# Mutating a minibinder against a Globodera B30.2/SPRY protein

The starting design is a 65-residue minibinder that lays two strands alongside strands of its target, a B30.2/SPRY domain-containing protein from Globodera.

Target sequence: MPQEPHNRDCGSVLAERPVPKGKFGIFYYEVTILKEWGSGISIGLATKQMPLKHIVGWYEGTYAYGSSGILWGHAVEGSSHLDNGRPSICKFSEFGIGDVIGCGVNLATRQIIYTKNGQRLNTAQLFVDSATNLFPCVTLSDSGTNIEANFGPDFKFNIAADGI

Starting binder: MITSLFDNAPKKVRISLEITEDDEGTILTITFTFEDDDGDTTTAEFRYRPIGDDIYELISAKISQ

This is the structural model for those sequences.
């Protein structure tokens, strides 16, 4: 059963270039899960100040799709702390080795986009804060975890066909 | 606070995490592998040691091709 990252056993990395502030198009990236040992991976968007040992989606102002299937977001619209004090929004399918997970932002609407294996999750009610600079961010757990981040132009999710 | 950043101008980057112990405690190793358009790879390895709550010290950084 997939689990969530634990602060002692995780590391987070942020991309240098933030989600653009423009009003048109889609910002989007994918992560392929190459190797992991069941501890968990979270894929999302973080503020620049997020510490290396914190968890994206659990840190204030950040958003993530966790390998447990839970969408996370702390101090953001739609989140609650009813999941043992954790800042959950809702739950979708779990993911693990061999899966391709997408994360993005519709720049006109600021809607969050998550995908699994080329299929868009229903996130119509989830938006990022337009006043905050957000960066692609992945939290990895367990020694030996390995992923590949893909910033395009070839994705498993067909952005053009989705009608965004 | 230390934030681990990677250059996302290359289209693909492989990222790995290793957690090890030495005589002084825990070492977190994050390795990035970038492939350019010519198929050449660059590897950047960053090793960190905890020195307090959410505070880490970068103890080595190595870049190779």
């Amino acid at each position: 059963m997939p689990q969530e990252p634990h602060n002692r056993d995780c590391g987070s990395v942020l991309a240098e270039r933030p989600v653009p502030k423009g009003k048109f198009g889609i910002f989007y990236y994918e992560v392929t899960i190459l190797k992991e040992w069941g501890s968990g991976i979270s894929i999302g968007l973080a503020t620049k100040q997020m510490p290396l040992k914190h968890i994206v989606g659990w840190y204030e102002g950040t958003y993530a799709y966790g390998s447990s299937g839970i969408l996370w977001g702390h101090a953001v619209e739609g989140s609650s702390h009813l999941d043992n004090g954790r800042p959950s929004i809702c739950k979708f399918s779990e993911f693990g080795i061999g899966d391709v997970i997408g994360c993005g932002v519709n720049l006109a609407t600021r809607q969050i986009i998550y995908t699994k294996n080329g299929q868009r999750l229903n996130t119509a009610q989830l938006f990022v804060d337009s006043a905050t600079n957000l960066f692609p961010c992945v939290t990895l757990s367990d020694s030996g975890t390995n992923i590949e981040a893909n910033f395009g132009p070839d994705f498993k999710f067909n952005i053009a066909a989705d009608g965004i | 606070m230390i934030t681990s950043l990677f250059d996302n101008a290359p289209k693909k980057v492989r990222i790995s995490l290793e957690i090890t112990e030495d005589d002084e405690g825990t070492i977190l190793t994050i390795t990035f592998t970038f492939e350019d358009d010519d198929g050449d790879t660059t590897t950047a390895e960053f090793r960190y040691r905890p020195i307090g709550d959410d505070i880490y010290e970068l103890i080595s950084a190595k870049i190779s091709q």

Binder strand 1 forms backbone hydrogen bonds with target L14 and E16, while strand 2 pairs with the target stretch from G144 to A149. Side chains from the binder's other strands reach target V13, L52 and K53.

All structures and binding outcomes here are computational predictions, and none has been measured. Each design is compared with the parent sequence, the best one up to that point. Mutations always refer to the binder.

## 1. L17Q

Binder L17, in strand 2, rests against target C10, L140 and S141, and its backbone hydrogen-bonds with target G144 and T145. Replacing it with glutamine is predicted to impair binding severely. The binder no longer has a reliable placement, perhaps because a polar amide is a poor partner for this largely hydrophobic patch. Leucine stays.

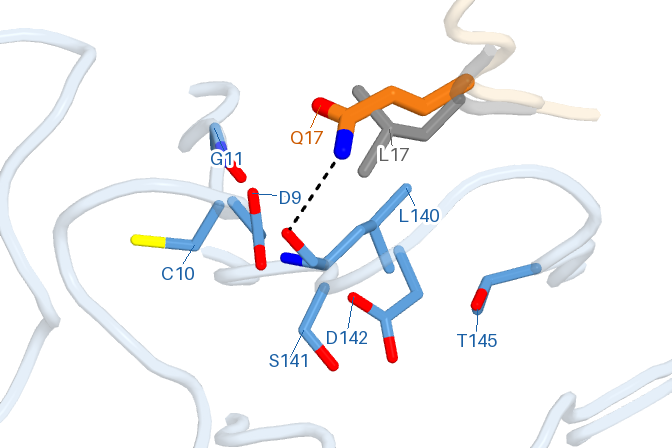
L17Q beside target C10, L140, S141 and T145, with the old side chain in gray, the new one in orange and target residues in blue. The close-ups each come from a single predicted structure, whose polar contacts are dashed; only those that persist from model to model count as bonds in the text.

## 2. L5F+A9F

In strand 1, binder L5 touches target L14, while A9, in the following loop, only grazes target R17. With phenylalanine at both positions, computed binding is essentially unchanged. Neither ring finds a steady partner on the target, so the added hydrophobic surface seems to go unused. The parent sequence is retained.

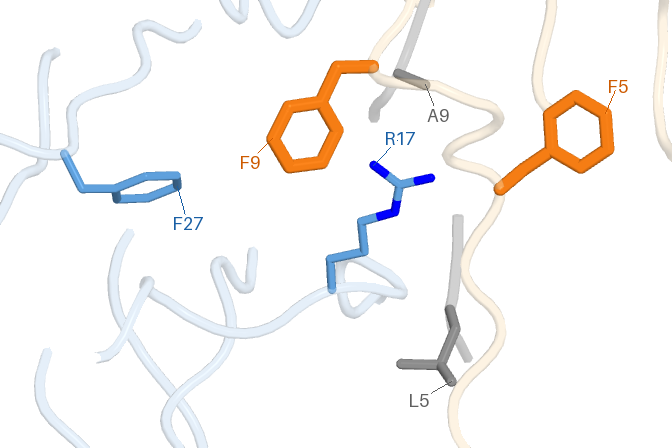
L5F+A9F near target R17 and F27, with the old binder laid onto the new pose.

## 3. A9M

Binder A9, with its faint contact to target R17, now becomes methionine. The predicted effect is neutral. M9 reaches target F151, but binder F6 loses its contacts with target A15 and F151, so one interaction may simply replace another. The mutation is not kept.

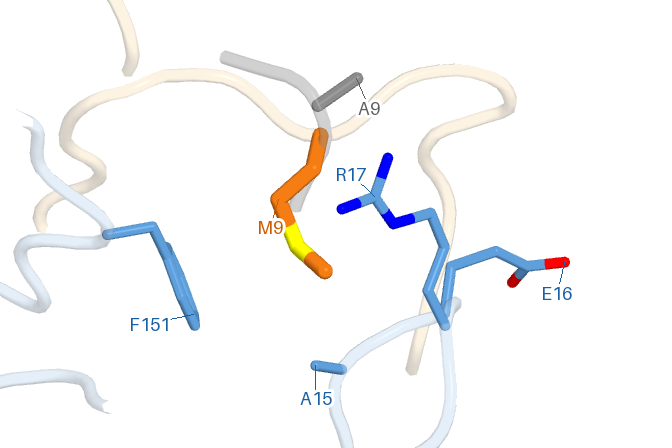
A9M with target A15, E16, R17 and F151.

## 4. L5T

Threonine replaces binder L5, the strand 1 residue lying against target L14. Computed binding goes up, and L5T enters the parent sequence. T5 touches the same target residue, so contacts alone do not explain the gain. Threonine branches at its beta carbon and favors extended backbones, which may steady the strand for pairing.

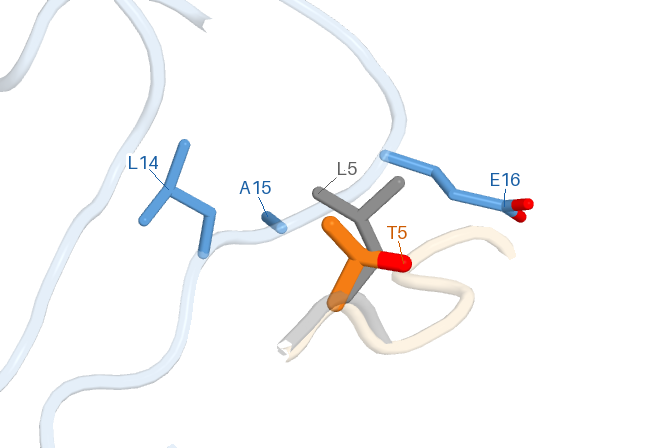
L5T beside target L14, A15 and E16.

## 5. E18Q

Binder E18, in strand 2, hydrogen-bonds to target S143. Glutamine keeps its shape but removes its charge, and the design is about level with the parent by the score. The hydrogen bond survives, suggesting that this contact does not need a negative charge. E18 remains.

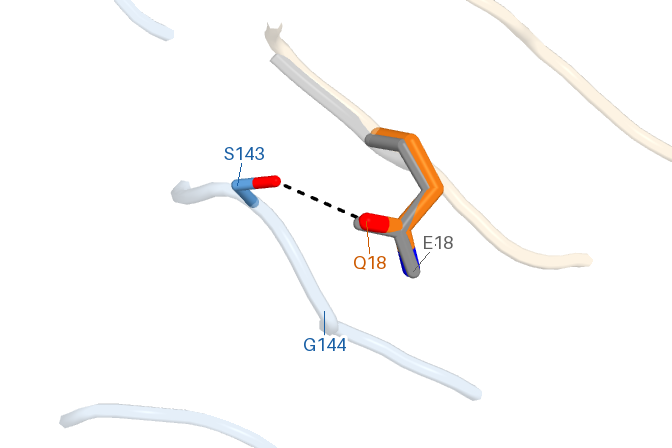
E18Q next to target S143 and G144.

## 6. Y48A

From strand 4, binder Y48 leans on target L52. Cutting it back to alanine has a strongly negative predicted effect, and no dependable pose emerges. The ring may be needed to cover the target's leucine, to support the binder's own sheet, or both. Tyrosine stays.

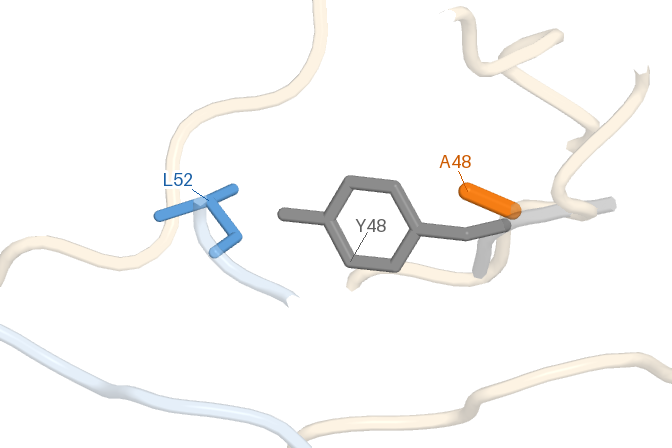
Y48A and target L52.

## 7. I2S+Y48L

Both residues meet target L52, binder I2 through a backbone hydrogen bond and Y48 through its side chain. The double mutant is far inferior by the score and is dropped. S2 keeps the backbone bond, but L48 hardly reaches L52, and binder L28 loses contact with it too. Poorer coverage of that leucine is a plausible cause, though the two mutations cannot be separated.

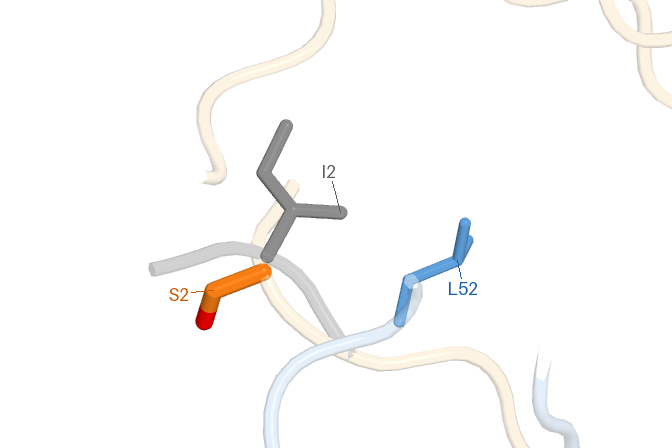
I2S beside target L52.

## 8. F6Y+V13M

Binder F6 nestles among target V13, L14, A15 and F151, with backbone bonds to L14 and E16. Binder V13, in strand 2, pairs with the backbone of target A149. Computed binding drops sharply, so the parent stands.

The pose shifts. Y6 now lies among target A15, R17, F27, P136 and F151 and hydrogen-bonds to the R17 backbone, while strand 1 loses its pairing with target L14. M13 keeps its backbone bond. The new hydroxyl may pull the ring out of place, although methionine could also contribute.

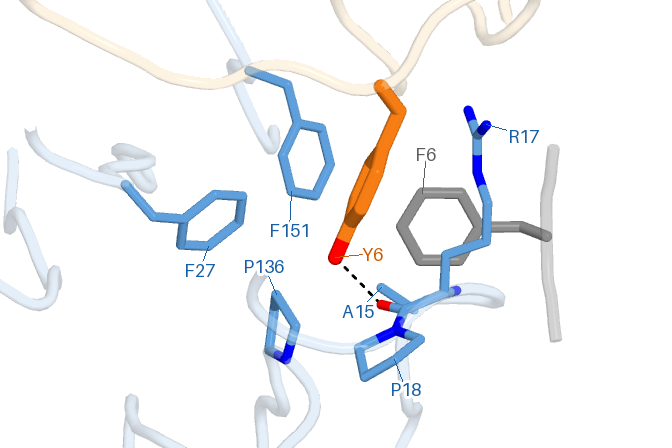
F6Y with target A15, R17, F27, P136 and F151, the old binder laid onto the new pose.

## 9. I2F+R14I

Binder I2 bonds to the backbone of target L52, and binder R14 touches target L34 and forms a salt bridge with target E148. This pair is predicted to impair binding and is discarded. F2 only brushes L52. I14 still touches E148 but cannot pair with its charge, and binder K12 also loses a salt bridge to it. Either the lost backbone bond or the lost charge pairing could be responsible.

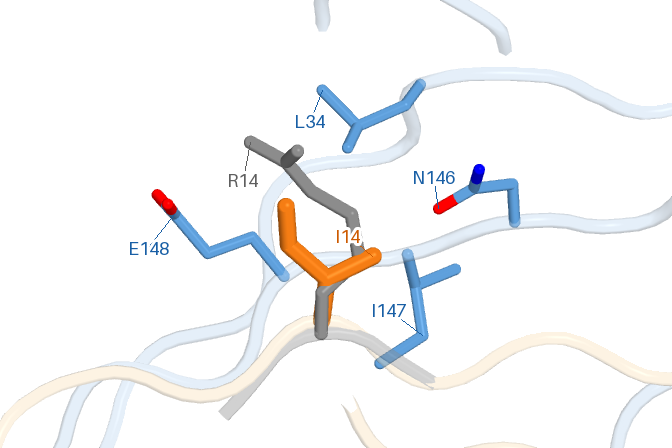
R14I among target L34, N146, I147 and E148.

## 10. K11V

In the loop before strand 2, binder K11 makes a backbone bond with target F151 and lies against target G152 and P153. With valine, the predicted effect is negative, so lysine is retained. The backbone bond persists, but the G152 and P153 contacts go, as do the more distant I2 bond to target L52 and K12 salt bridge to target E148. Valine may favor a loop shape that seats the neighboring strands less well.

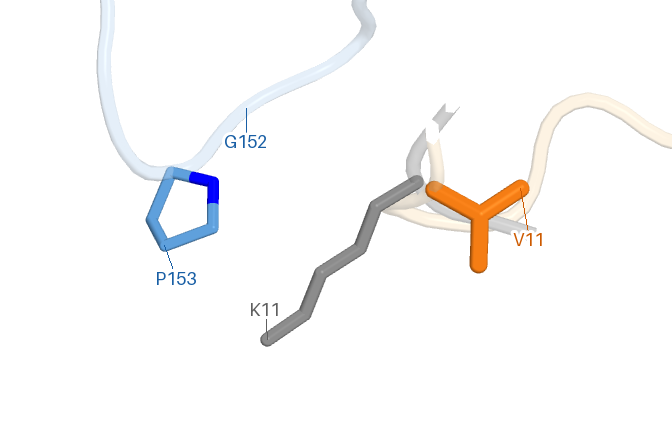
K11V near target G152 and P153.

## 11. T5F

Binder T5, which touches target L14, becomes phenylalanine. Computed binding goes down, and threonine stays. The ring contacts target F151 instead, while binder F6 loses its contact with target V13 and its backbone bond to L14. The new aromatic contact apparently comes at the expense of strand pairing.

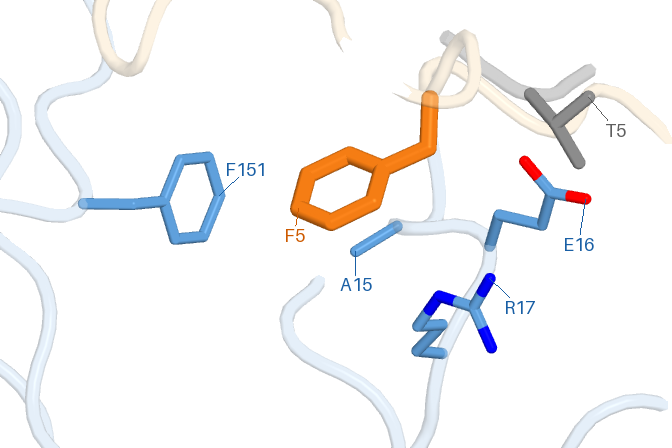
T5F with target A15, E16, R17 and F151, the old binder laid onto the new pose.

## 12. F6I+R14Q

These mutations replace binder F6, lodged between target V13, L14, A15 and F151, and binder R14, the salt-bridge partner of target E148. The design is inferior by the score and is set aside. I6 makes only a glancing contact with target E16, and binder N8 loses its bond to the target R17 backbone. Q14 still touches target L34 and E148, without the salt bridge. Losing the ring, the charge or both could explain the result.

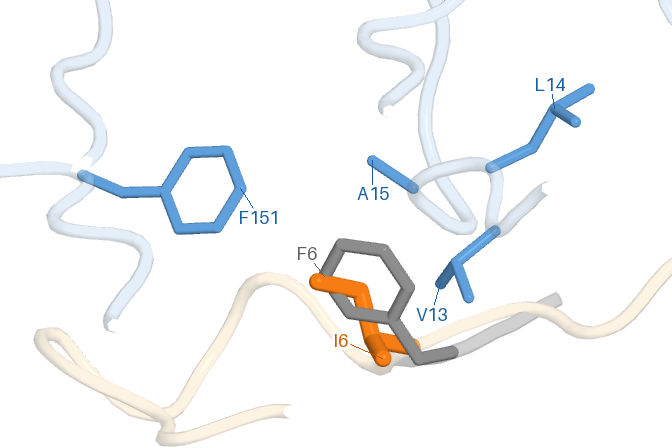
F6I beside target V13, L14, A15 and F151.

## 13. N8E+V13A

Binder N8 sits in a loop against target A15, R17 and F151 and hydrogen-bonds to the R17 backbone. Binder V13 pairs with target A149. The predicted effect is strongly negative, and neither mutation is kept. A13 retains its backbone bond, but E8 has no steady target contact. Glutamate cannot donate a side-chain hydrogen bond as asparagine can, and alanine is a weaker strand former than valine, so both may contribute.

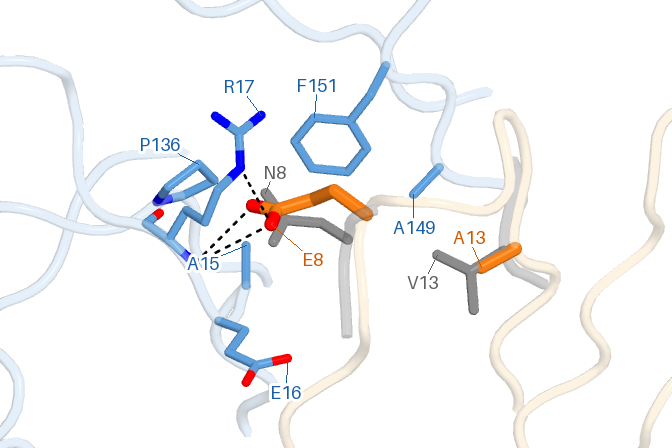
N8E+V13A with target A15, E16, R17, A149 and F151.

## 14. I2S+I15L

Binder I2 bonds to the target L52 backbone. Binder I15, in strand 2, pairs with target I147 and fits its side chain against target V13, L140 and I147. Computed binding falls steeply, leaving the parent in place.

Both backbone bonds survive, but L15 touches only I147, which suggests that isoleucine's shape suits this hydrophobic cluster better. However, I2S also appears in design 7 and could account for part or all of the loss.

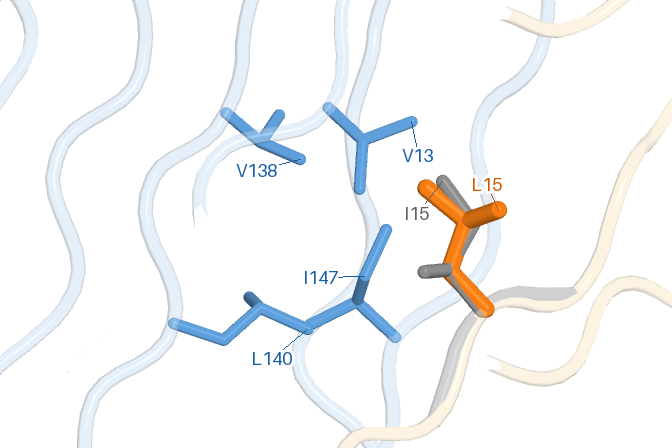
I15L among target V13, V138, L140 and I147.

## 15. A9S+L28K

Binder A9 grazes target R17, and binder L28, in strand 3, touches target L52. Making both polar is predicted to improve binding, and the pair joins L5T in the parent sequence.

S9 still only skims R17, while K28 lies loosely near target R8 and D9. Nearby contacts rearrange: binder I30 moves from target V13 to L52, F32 reaches target G11, and I15 gains a backbone bond to target N146. This repacking, or attraction between lysine and D9, may help, but neither mutation can be credited alone.

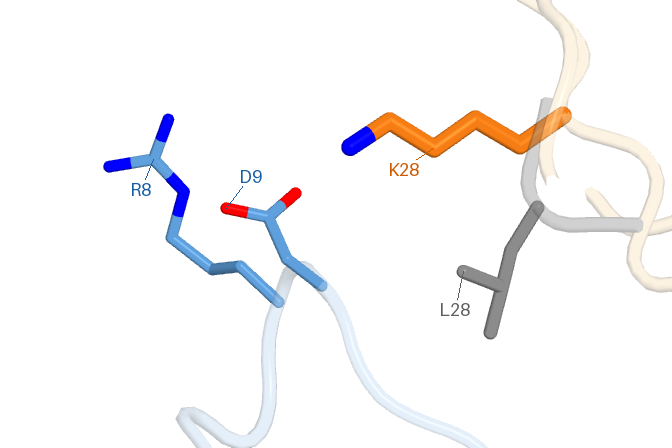
L28K near target R8 and D9, with the old binder laid onto the new pose.

## 16. T5L

Binder T5, against target L14, reverts to the original leucine. The result is far inferior by the score, so threonine remains. L5 still touches L14, but the new I15 bond to target N146 and F32 contact with target G11 disappear. Together with designs 4 and 11, this suggests that a small, strand-favoring side chain matters more here than hydrophobic bulk.

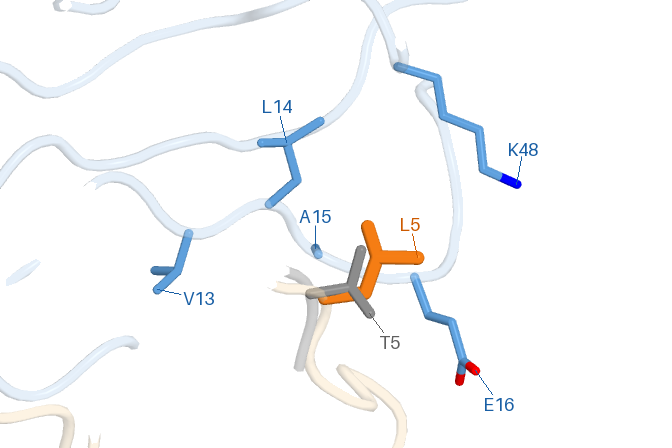
T5L with target V13, L14, A15, E16 and K48.

## 17. K11P

Proline replaces binder K11, which bonds to the target F151 backbone and touches target G152 and P153. The predicted effect is positive, and K11P is carried forward. P11 keeps the backbone bond and, like valine in design 10, gives up the other two contacts. Contacts therefore do not explain the gain. Proline may instead hold the loop in a shape that suits binding.

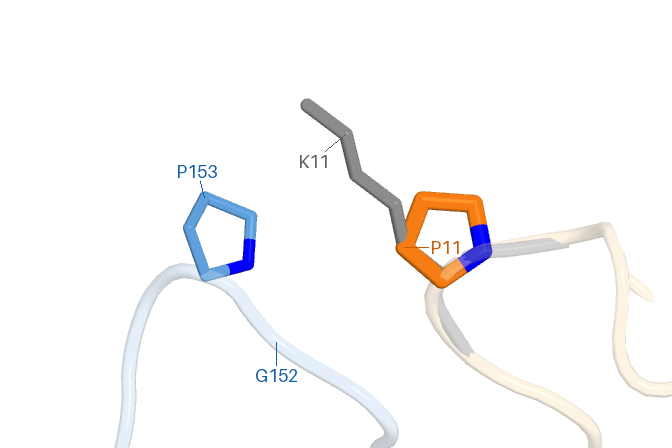
K11P near target G152 and P153.

## 18. E18P

In the current parent, binder E18 makes only light contact with target S143 and G144. Proline here is predicted to impair binding greatly and leaves the binder's placement uncertain, so it is rejected. Since glutamine is tolerated, the backbone is the likely problem. Proline lacks an amide hydrogen and probably distorts strand 2 right beside L17.

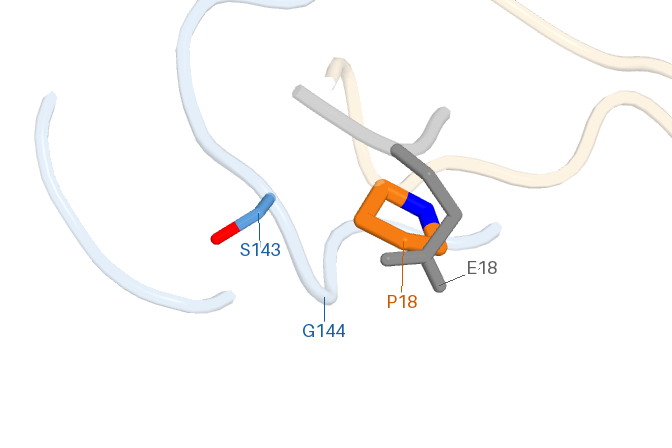
E18P next to target S143 and G144.

## What the target wants from a binder

The best design is L5T+A9S+K11P+L28K, which is far superior to the start by the score and has a confidently predicted interface. In this model, binder S9 hydrogen-bonds to target R17, and binder K28 forms a salt bridge with target D9.

Final binder: MITSTFDNSPPKVRISLEITEDDEGTIKTITFTFEDDDGDTTTAEFRYRPIGDDIYELISAKISQ

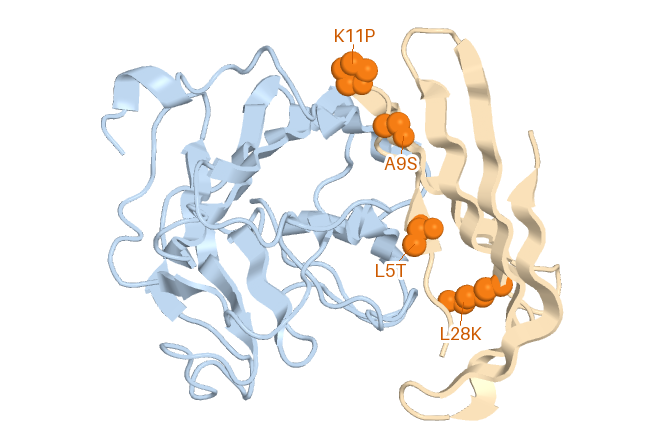
The whole final complex, with the target in pale blue, the binder in pale orange and the side chains that differ from the start as orange spheres.

The predictions favor a binder that pairs with both target strands, through binder positions 4 and 6 on one side and 13, 15 and 17 on the other. Leucine at 17 suits the patch around target L140, and tyrosine at 48 suits the L52 and K53 loop. Threonine at 5 and proline at 11 are favored, probably for the backbone shapes they encourage.

Evidence from paired mutations is less certain. It supports keeping binder I2 near target L52, F6 and N8 near target A15 and F151, V13 opposite target A149, a positive R14 facing target E148, and I15 against target I147. Serine at 9 and lysine at 28 are favored as a pair.

The predictions argue against glutamine at binder position 17, alanine at 48, leucine or phenylalanine at 5, valine at 11 and proline at 18. Large hydrophobic side chains at 9 bring no computed gain, and an extra contact appears to be worth little if it disturbs strand pairing.